Researcher: A tryptophan on a helix stands out in this site on a ParB N-terminal domain-containing protein from Actinomycetes.

The target sequence is: MSQREFFQFLAYRWDVTKAQQIAATLPVHRFDPQPWFGWLNAVALNEEHISTVDLDRPIIAVRLREAEGNAMIIDGWHRIARAQREGVTALPIVVLSEDQEYQVRIFGGDKPGKHGS

The starting binder, a nanobody, is: EVQLQASGGGFVQPGGSLRLSCAASGATSNLFLKGWFRQAPGKEREFVSAIMTTRRPTHYYADSVKGRFTISRDNSKNTVYLQMNSLRAEDTATYYCAWAGLRGVDDESDYWGQGTQVTVSS

Co-folded model of the target and the binder:
């Protein structure tokens, strides 16, 4: 693993590589991606990646302590985009707990960035 | 049943200001992600701004509106605003608000309001 993957959204940034490591130990559920199709326009996507992503890799959502347990999707936005194009109605997902989320949060909310990035 | 109502649109000259409101009616979940999108005729819907309505709200803006638009909420958490200043002709669009949340894998919610028209013309 020569590079770490990150996701940044709404002044939060997460270490996706670490989140993937934690997610590998968690139960996989199904979820309907349709409610998130409109939100695809709020994230940066690489159009070339959408057709090549593996829909069997679980989406990663993380629970935010300050949002009363609500979860944010931090990995799998290209898979959601592909699901929209192909009419897929169920994708695998894992959900990180509030404590696990805080471990992978780089900055945001009450967690300041260590190096200003 | 939750319904979102976007309002506050209108006709305004370039350089003018408008304030859009998005209010929820009915029983609402405490959805943390709230945003504004817009769609001009013949164009795809595009993201404008979003807020995470946590104790310390986090705000985000598309590059095209940074410094001119401000998203905010009232303390009741059932209304979100978009203050639009220094309006330009390219801001002409129908503006939509949306609330979303994922509290459990079987408890995801996504609500969209009827749009409100903003027209910027001399």
């Amino acid at each position: 693993m020569s590079q770490r993957e990150f996701f940044q959204f709404l002044a939060y940034r997460w270490d996706v590589t670490k989140a993937q490591q934690i997610a590998a130990t968690l139960p996989v559920h199904r979820f309907d991606p349709q409610p998130w199709f409109g939100w695809l326009n709020a994230v940066a996507l690489n159009e070339e990646h959408i057709s090549t992503v593996d829909l069997d890799r679980p989406i990663i959502a993380v629970r935010l302590r300050e949002a009363e347990g609500n979860a944010m999707i931090i990995d799998g936005w290209h898979r959601i985009a592909r699901a929209q194009r192909e009419g897929v109605t169920a994708l695998p997902i894992v959900v990180l707990s509030e404590d696990q989320e805080y471990q992978v949060r780089i900055f945001g909310g009450d967690k300041p960035g260590k190096h200003g990035s | 049943e939750v319904q979102l109502q976007a309002s506050g649109g209108g006709f305004v000259q370039p350089g003018g200001s408008l304030r859009l409101s998005c209010a929820a009616s009915g029983a609402t979940s405490n959805l943390f992600l709230k945003g504004w999108f817009r769609q001009a005729p013949g164009k795809e819907r595009e993201f404008v701004s979003a807020i995470m309505t946590t104790r310390r709200p986090t705000h985000y803006y598309a590059d095209s509106v940074k410094g001119r638009f401000t998203i905010s909420r009232d303390n009741s958490k059932n209304t979100v605003y978009l203050q639009m200043n220094s309006l330009r002709a390219e801001d002409t669009a129908t503006y939509y608000c949306a609330w979303a949340g994922l509290r459990g894998v079987d408890d995801e919610s996504d609500y969209w309001g009827q749009g409100t028209q903003v027209t910027v013309s001399s």

Numbering runs sequentially along each chain, with no antibody scheme. How do they meet?

Modeller: That tryptophan, the target's W39, touches binder residues L33, F37, A98 and A100. The binder's CDR2 loop lies over target residues F9 to Y12, while CDR3 reaches the target's P35 and W36 and pairs backbones with its A71. All structures and binding effects here are computed, not measured, and may be mistaken.

Researcher: If we swap in L33F, does the binder hold onto the target any differently?

Modeller: Yes, it is predicted to lose much of its hold. In CDR1, L33 rests against the target's F9 and W39. With phenylalanine, no reliable binding arrangement emerges, perhaps because the rigid ring fits poorly between those aromatic neighbours. The starting design remains our reference, the best design so far.

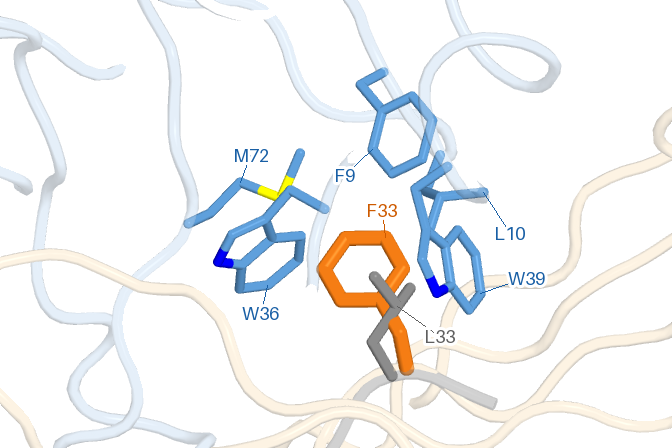
L33F is overlaid on the earlier pose near target F9, W36 and W39, with the old side chain gray, the new one orange and target residues blue. Each close-up shows one of several predicted models, with close polar atoms joined by dashes; the text goes by what most predictions agree on, which may be fewer bonds.

Researcher: True or false: D110E makes it a weaker binder.

Modeller: True, it is predicted to be weaker, so we keep the reference. The CDR3 aspartate lies against the target's P35, whereas the longer glutamate hydrogen-bonds to its W39. Binder V105 gains target F31, but binder F32, A98 and A100 lose their packing on A71, W39 and W36, respectively. The new bond may not repay that disruption.

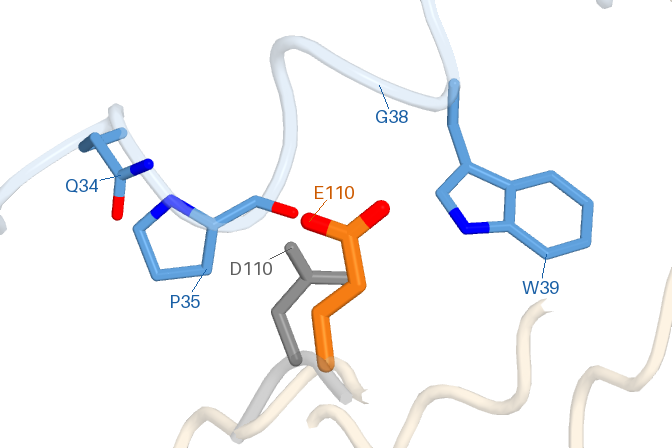
D110E is shown beside target P35, G38 and W39.

Researcher: Would replacing the reference with the L33V+M52I variant improve our hit?

Modeller: No, it is a large predicted setback, and neither swap stays. Binder L33 contacts the target's F9 and W39, and M52 in CDR2 spans its F9, L10, Y12 and L64. The variant cannot be placed with confidence. Both replacements branch close to the backbone and may fit less well, but their effects cannot be separated.

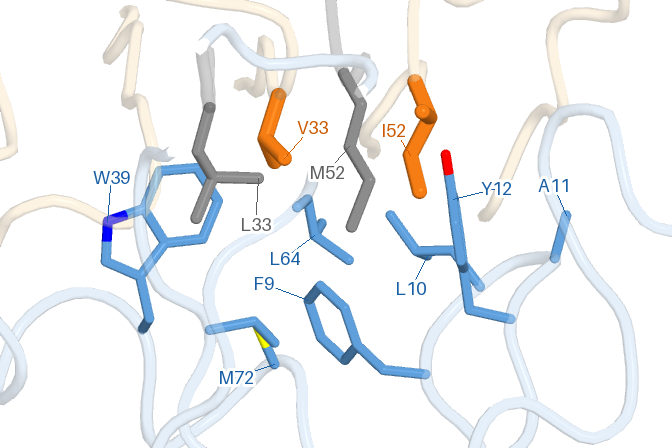
L33V+M52I is shown among target F9, L10, Y12, W39 and L64.

Researcher: Evaluate how D110S affects this binder compared with the reference.

Modeller: It probably outperforms the reference by a wide margin. Serine keeps the contact with the target's P35 and adds a hydrogen bond to that residue's backbone. Elsewhere, binder V105 gains target I93, while binder F32 loses target A71. A small, neutral hydroxyl plausibly suits this spot better than a carboxylate, which is costly to draw out of water. D110S joins the reference.

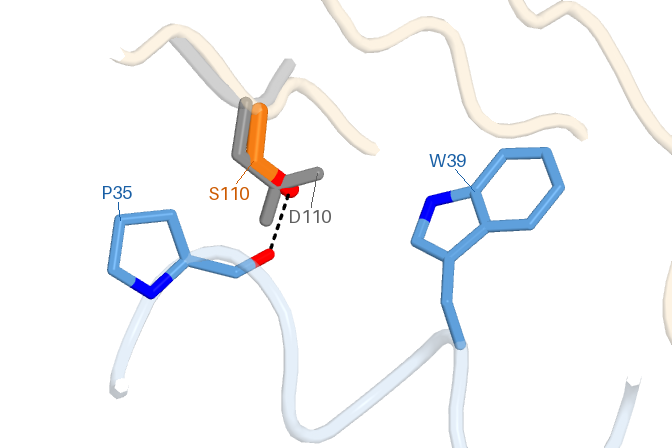
D110S is shown with target P35 and W39.

Researcher: Which direction does affinity move with A98G?

Modeller: Nowhere much; predicted affinity stays put. Removing this CDR3 methyl group leaves only a glancing contact with the target's W39, while binder E108 picks up packing against target D32. The methyl seems dispensable, but with no clear gain, the reference retains A98.

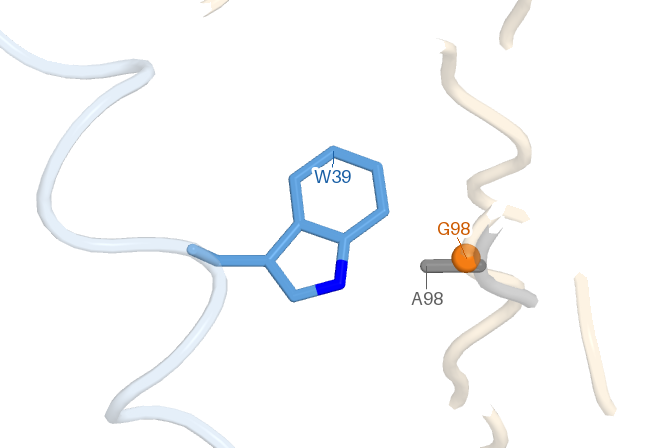
A98G is shown next to target W39.

Researcher: Does the R56Q+S110D variant show enhanced affinity over the reference?

Modeller: No, predicted affinity is greatly diminished, and both swaps are dropped. Binder position 56, in CDR2, only grazes the target's tail with either residue. Aspartate at binder position 110 still meets target P35 but gives up the backbone hydrogen bond, and binder F37 shifts from target A42 to G38. Undoing the serine is the likely cause, since that position has a large effect on its own.

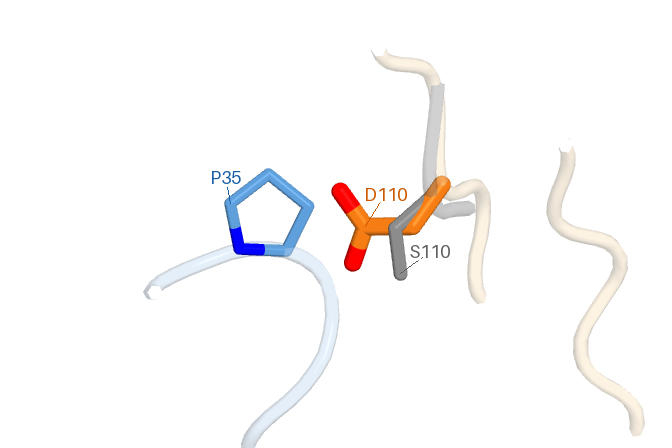
S110D is shown beside target P35.

Researcher: With G35D+M52L+T54R+S110E, does the binder hold on any differently?

Modeller: Yes, its predicted hold is far poorer. In the reference, binder G35 skims target W39, M52 covers L10, Y12 and L64, T54 meets E66 and A67, and S110 bonds to P35. The variant has no dependable pose. Placing acids near the target's tryptophan and proline could be responsible, though no single swap can be blamed. All four are discarded.

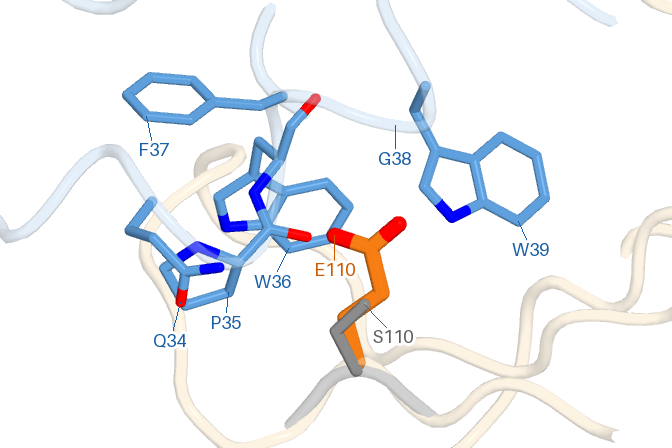
S110E is overlaid on the earlier pose near target P35, W36 and W39.

Researcher: True or false: G101D weakens binding.

Modeller: True, modelled binding is much weaker, so glycine stays. This CDR3 residue lightly brushes the target's W36 and N70. Aspartate brushes only N70, and binder E108 loses its hydrogen bond to the backbone of target D32. Those small changes hardly explain the drop. The loop may need glycine's backbone freedom, or may not tolerate a charge here.

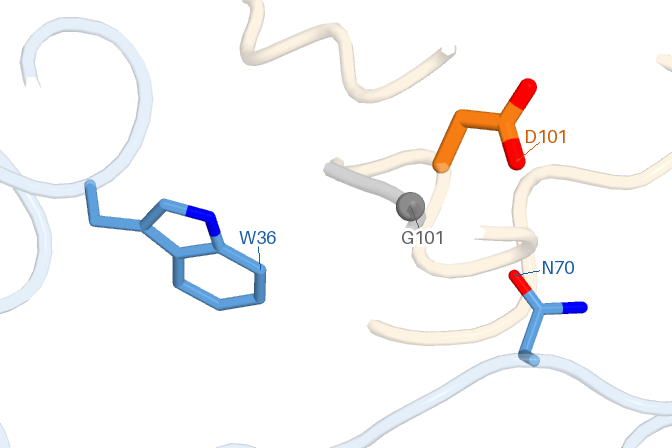
G101D is shown with target W36 and N70.

Researcher: Would moving to L102F+D107E+E108S+S110D improve our hit?

Modeller: No, it is predicted to be a lateral change, and the reference stands. All four swaps lie in CDR3. F102 keeps leucine's contacts and adds the target's F31, I73 and I93, while position 107 has no lasting contact either way. S108 still hydrogen-bonds to target W36 but lets go of F31 and D32, and D110 lacks the bond to target P35. Since aspartate there is otherwise costly, the other swaps may compensate, possibly through the ring's broader packing.

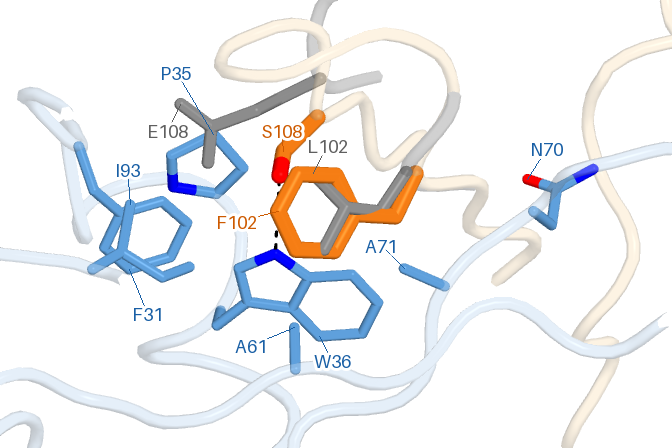
L102F+E108S is shown among target F31, P35, W36, A71 and I93.

Researcher: Evaluate A100I+V105P against the reference.

Modeller: It probably outperforms the reference. In CDR3, isoleucine keeps alanine's contacts with the target's W36 and W39 and also reaches P35. Proline retains the target's H29 and I93 and adds V95. Both cover more nonpolar surface, and proline may also steady the loop, though neither can be credited alone. Both carry forward.

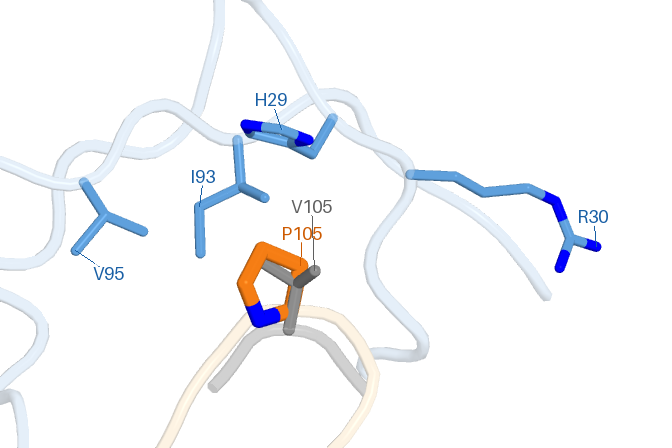
V105P is shown against target H29, I93 and V95.

Researcher: Which way does affinity move with L102D+S110K?

Modeller: Steeply downward in the prediction, so neither is kept. Binder L102 nestles against the target's W36 and A71, with backbone hydrogen bonds to N70 and A71, while binder S110 bonds to target P35. No trustworthy placement emerges for the variant. A carboxylate on that greasy patch and a long, charged lysine in serine's place are both plausible liabilities.

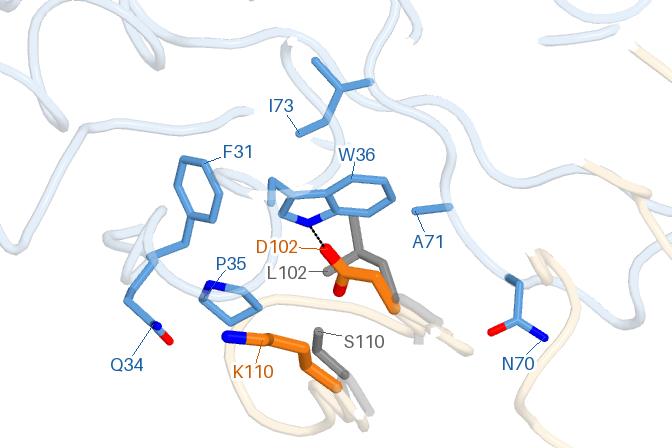
L102D+S110K is shown with target P35, W36, N70 and A71.

Researcher: Does M52L+L102M+G104S+E108V show enhanced affinity over the reference?

Modeller: Yes, computed affinity is enhanced. Binder M102 preserves leucine's packing and backbone bonds and extends to target I73. V108 keeps only target P35, giving up two hydrogen bonds but also removing a negative charge close to the target's D32. L52 retains just target Y12, while binder Y60 gains target F9, and position 104 still scarcely meets target R63. Added packing and reduced repulsion may outweigh the losses. All four enter the reference together.

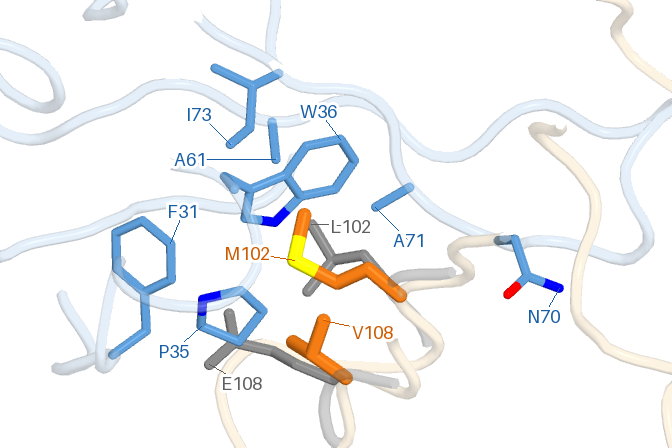
L102M+E108V is shown among target P35, W36, A71 and I73.

Researcher: If we swap in L52Y+I100L, does the hold change?

Modeller: Not really; the predicted hold is much as before. Tyrosine in CDR2 spreads beyond the target's Y12 to L10, L64, A67 and M72. Leucine in CDR3 keeps both target tryptophans but loses P35. A gain and a loss may cancel, or neither may matter much. The reference keeps L52 and I100.

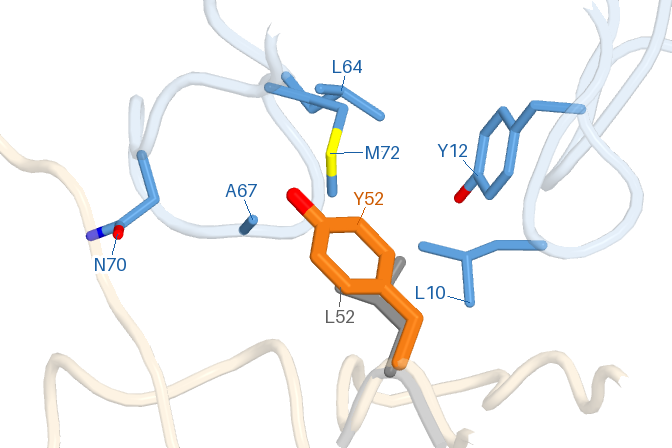
L52Y is shown with target L10, Y12, L64, A67 and M72.

Researcher: True or false: N30G makes it a weaker binder.

Modeller: False; predicted binding barely shifts. This CDR1 asparagine hydrogen-bonds to the target's E68 and N70 in the starting design, but in the current reference it merely skirts N70, as does glycine. There seems little left to lose. The reference is unchanged.

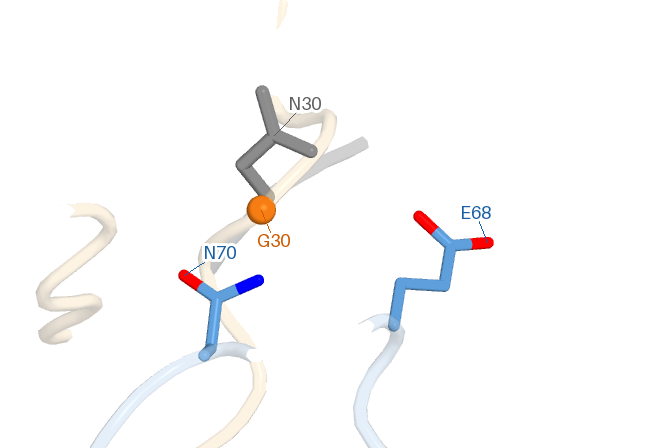
N30G is shown near target E68 and N70.

Researcher: Would trading the reference for F32Y+L52K+I100G+S104A improve our hit?

Modeller: No, a major setback is predicted, and none of these stays. Y32 in CDR1 adds target M72 and a hydrogen bond to the backbone of A71. K52 adds target L10 and M72, and position 104 remains marginal. G100, however, gives up packing on the target's P35, W36 and W39, even as binder L33 and V108 pick up W36. That loss, or lysine's charge among nonpolar residues, could outweigh the new contacts.

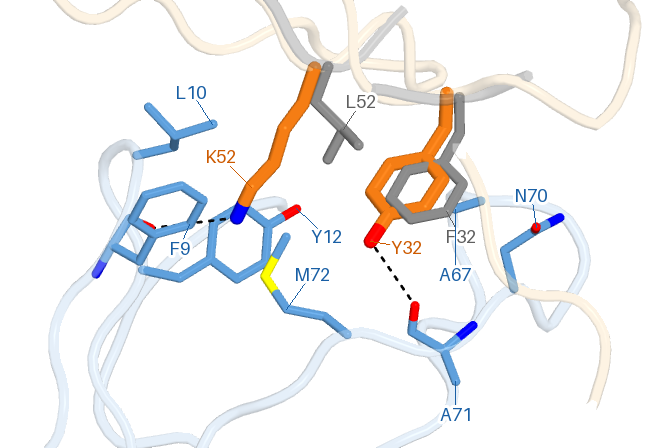
F32Y+L52K is shown among target L10, Y12, N70, A71 and M72.

Researcher: Evaluate how R103Y compares with the reference.

Modeller: It probably matches the reference. This CDR3 position hydrogen-bonds to the target's R63 through its own backbone, which tyrosine does too. That suggests the side chain matters little here, and R103 stays.

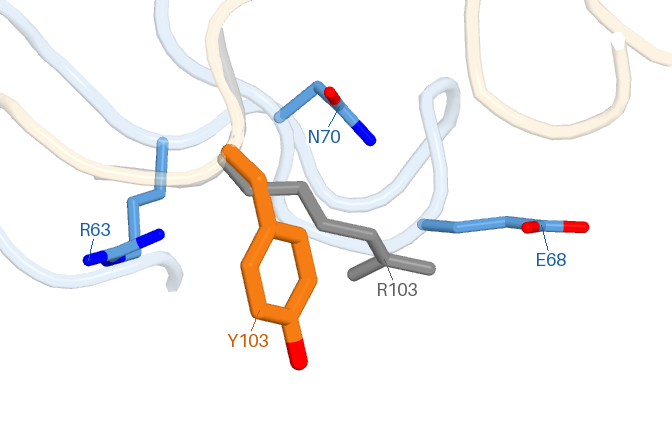
R103Y is shown beside target R63, E68 and N70.

Researcher: Which design comes out best overall?

Modeller: The one carrying M52L+A100I+L102M+G104S+V105P+E108V+D110S. It is predicted to bind far better than the start, with a confidently modelled interface.

Its sequence is: EVQLQASGGGFVQPGGSLRLSCAASGATSNLFLKGWFRQAPGKEREFVSAILTTRRPTHYYADSVKGRFTISRDNSKNTVYLQMNSLRAEDTATYYCAWIGMRSPDDVSSYWGQGTQVTVSS

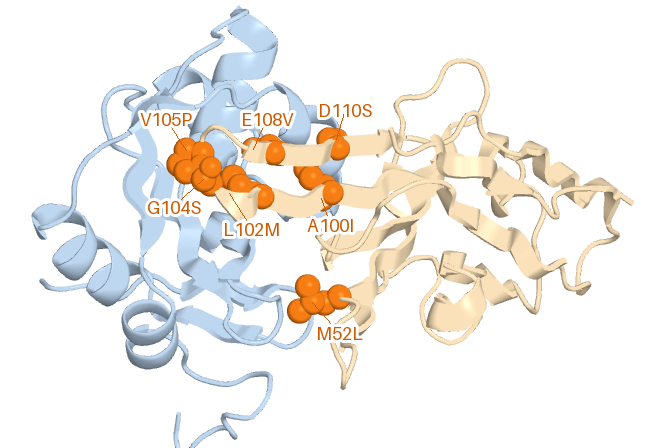
The final complex is shown with the target pale blue, the binder pale orange and the side chains that differ from the start as orange spheres.

Researcher: So what does this target want from a binder?

Modeller: The predictions favor nonpolar cover for its P35, W36 and W39, supplied by binder L33, F37 and I100. In CDR3, they favor a sizeable hydrophobic residue at 102 reaching target I73, with backbone bonds from 102 and 103 to target N70, A71 and R63. Binder P105 and V108 also feature, though each is supported only as part of a combination. The clearest single preference is for small, neutral serine at binder position 110.

They also favor keeping binder G101 and avoiding phenylalanine at 33 and acids at 110. Combined swaps argue less directly against charges at binder positions 35, 52 and 102, and against glycine at 100. Positions 30, 98 and 103 tolerate the swaps tried. Extra contacts alone do not ensure better predicted binding, particularly when packing on the target's two tryptophans is lost.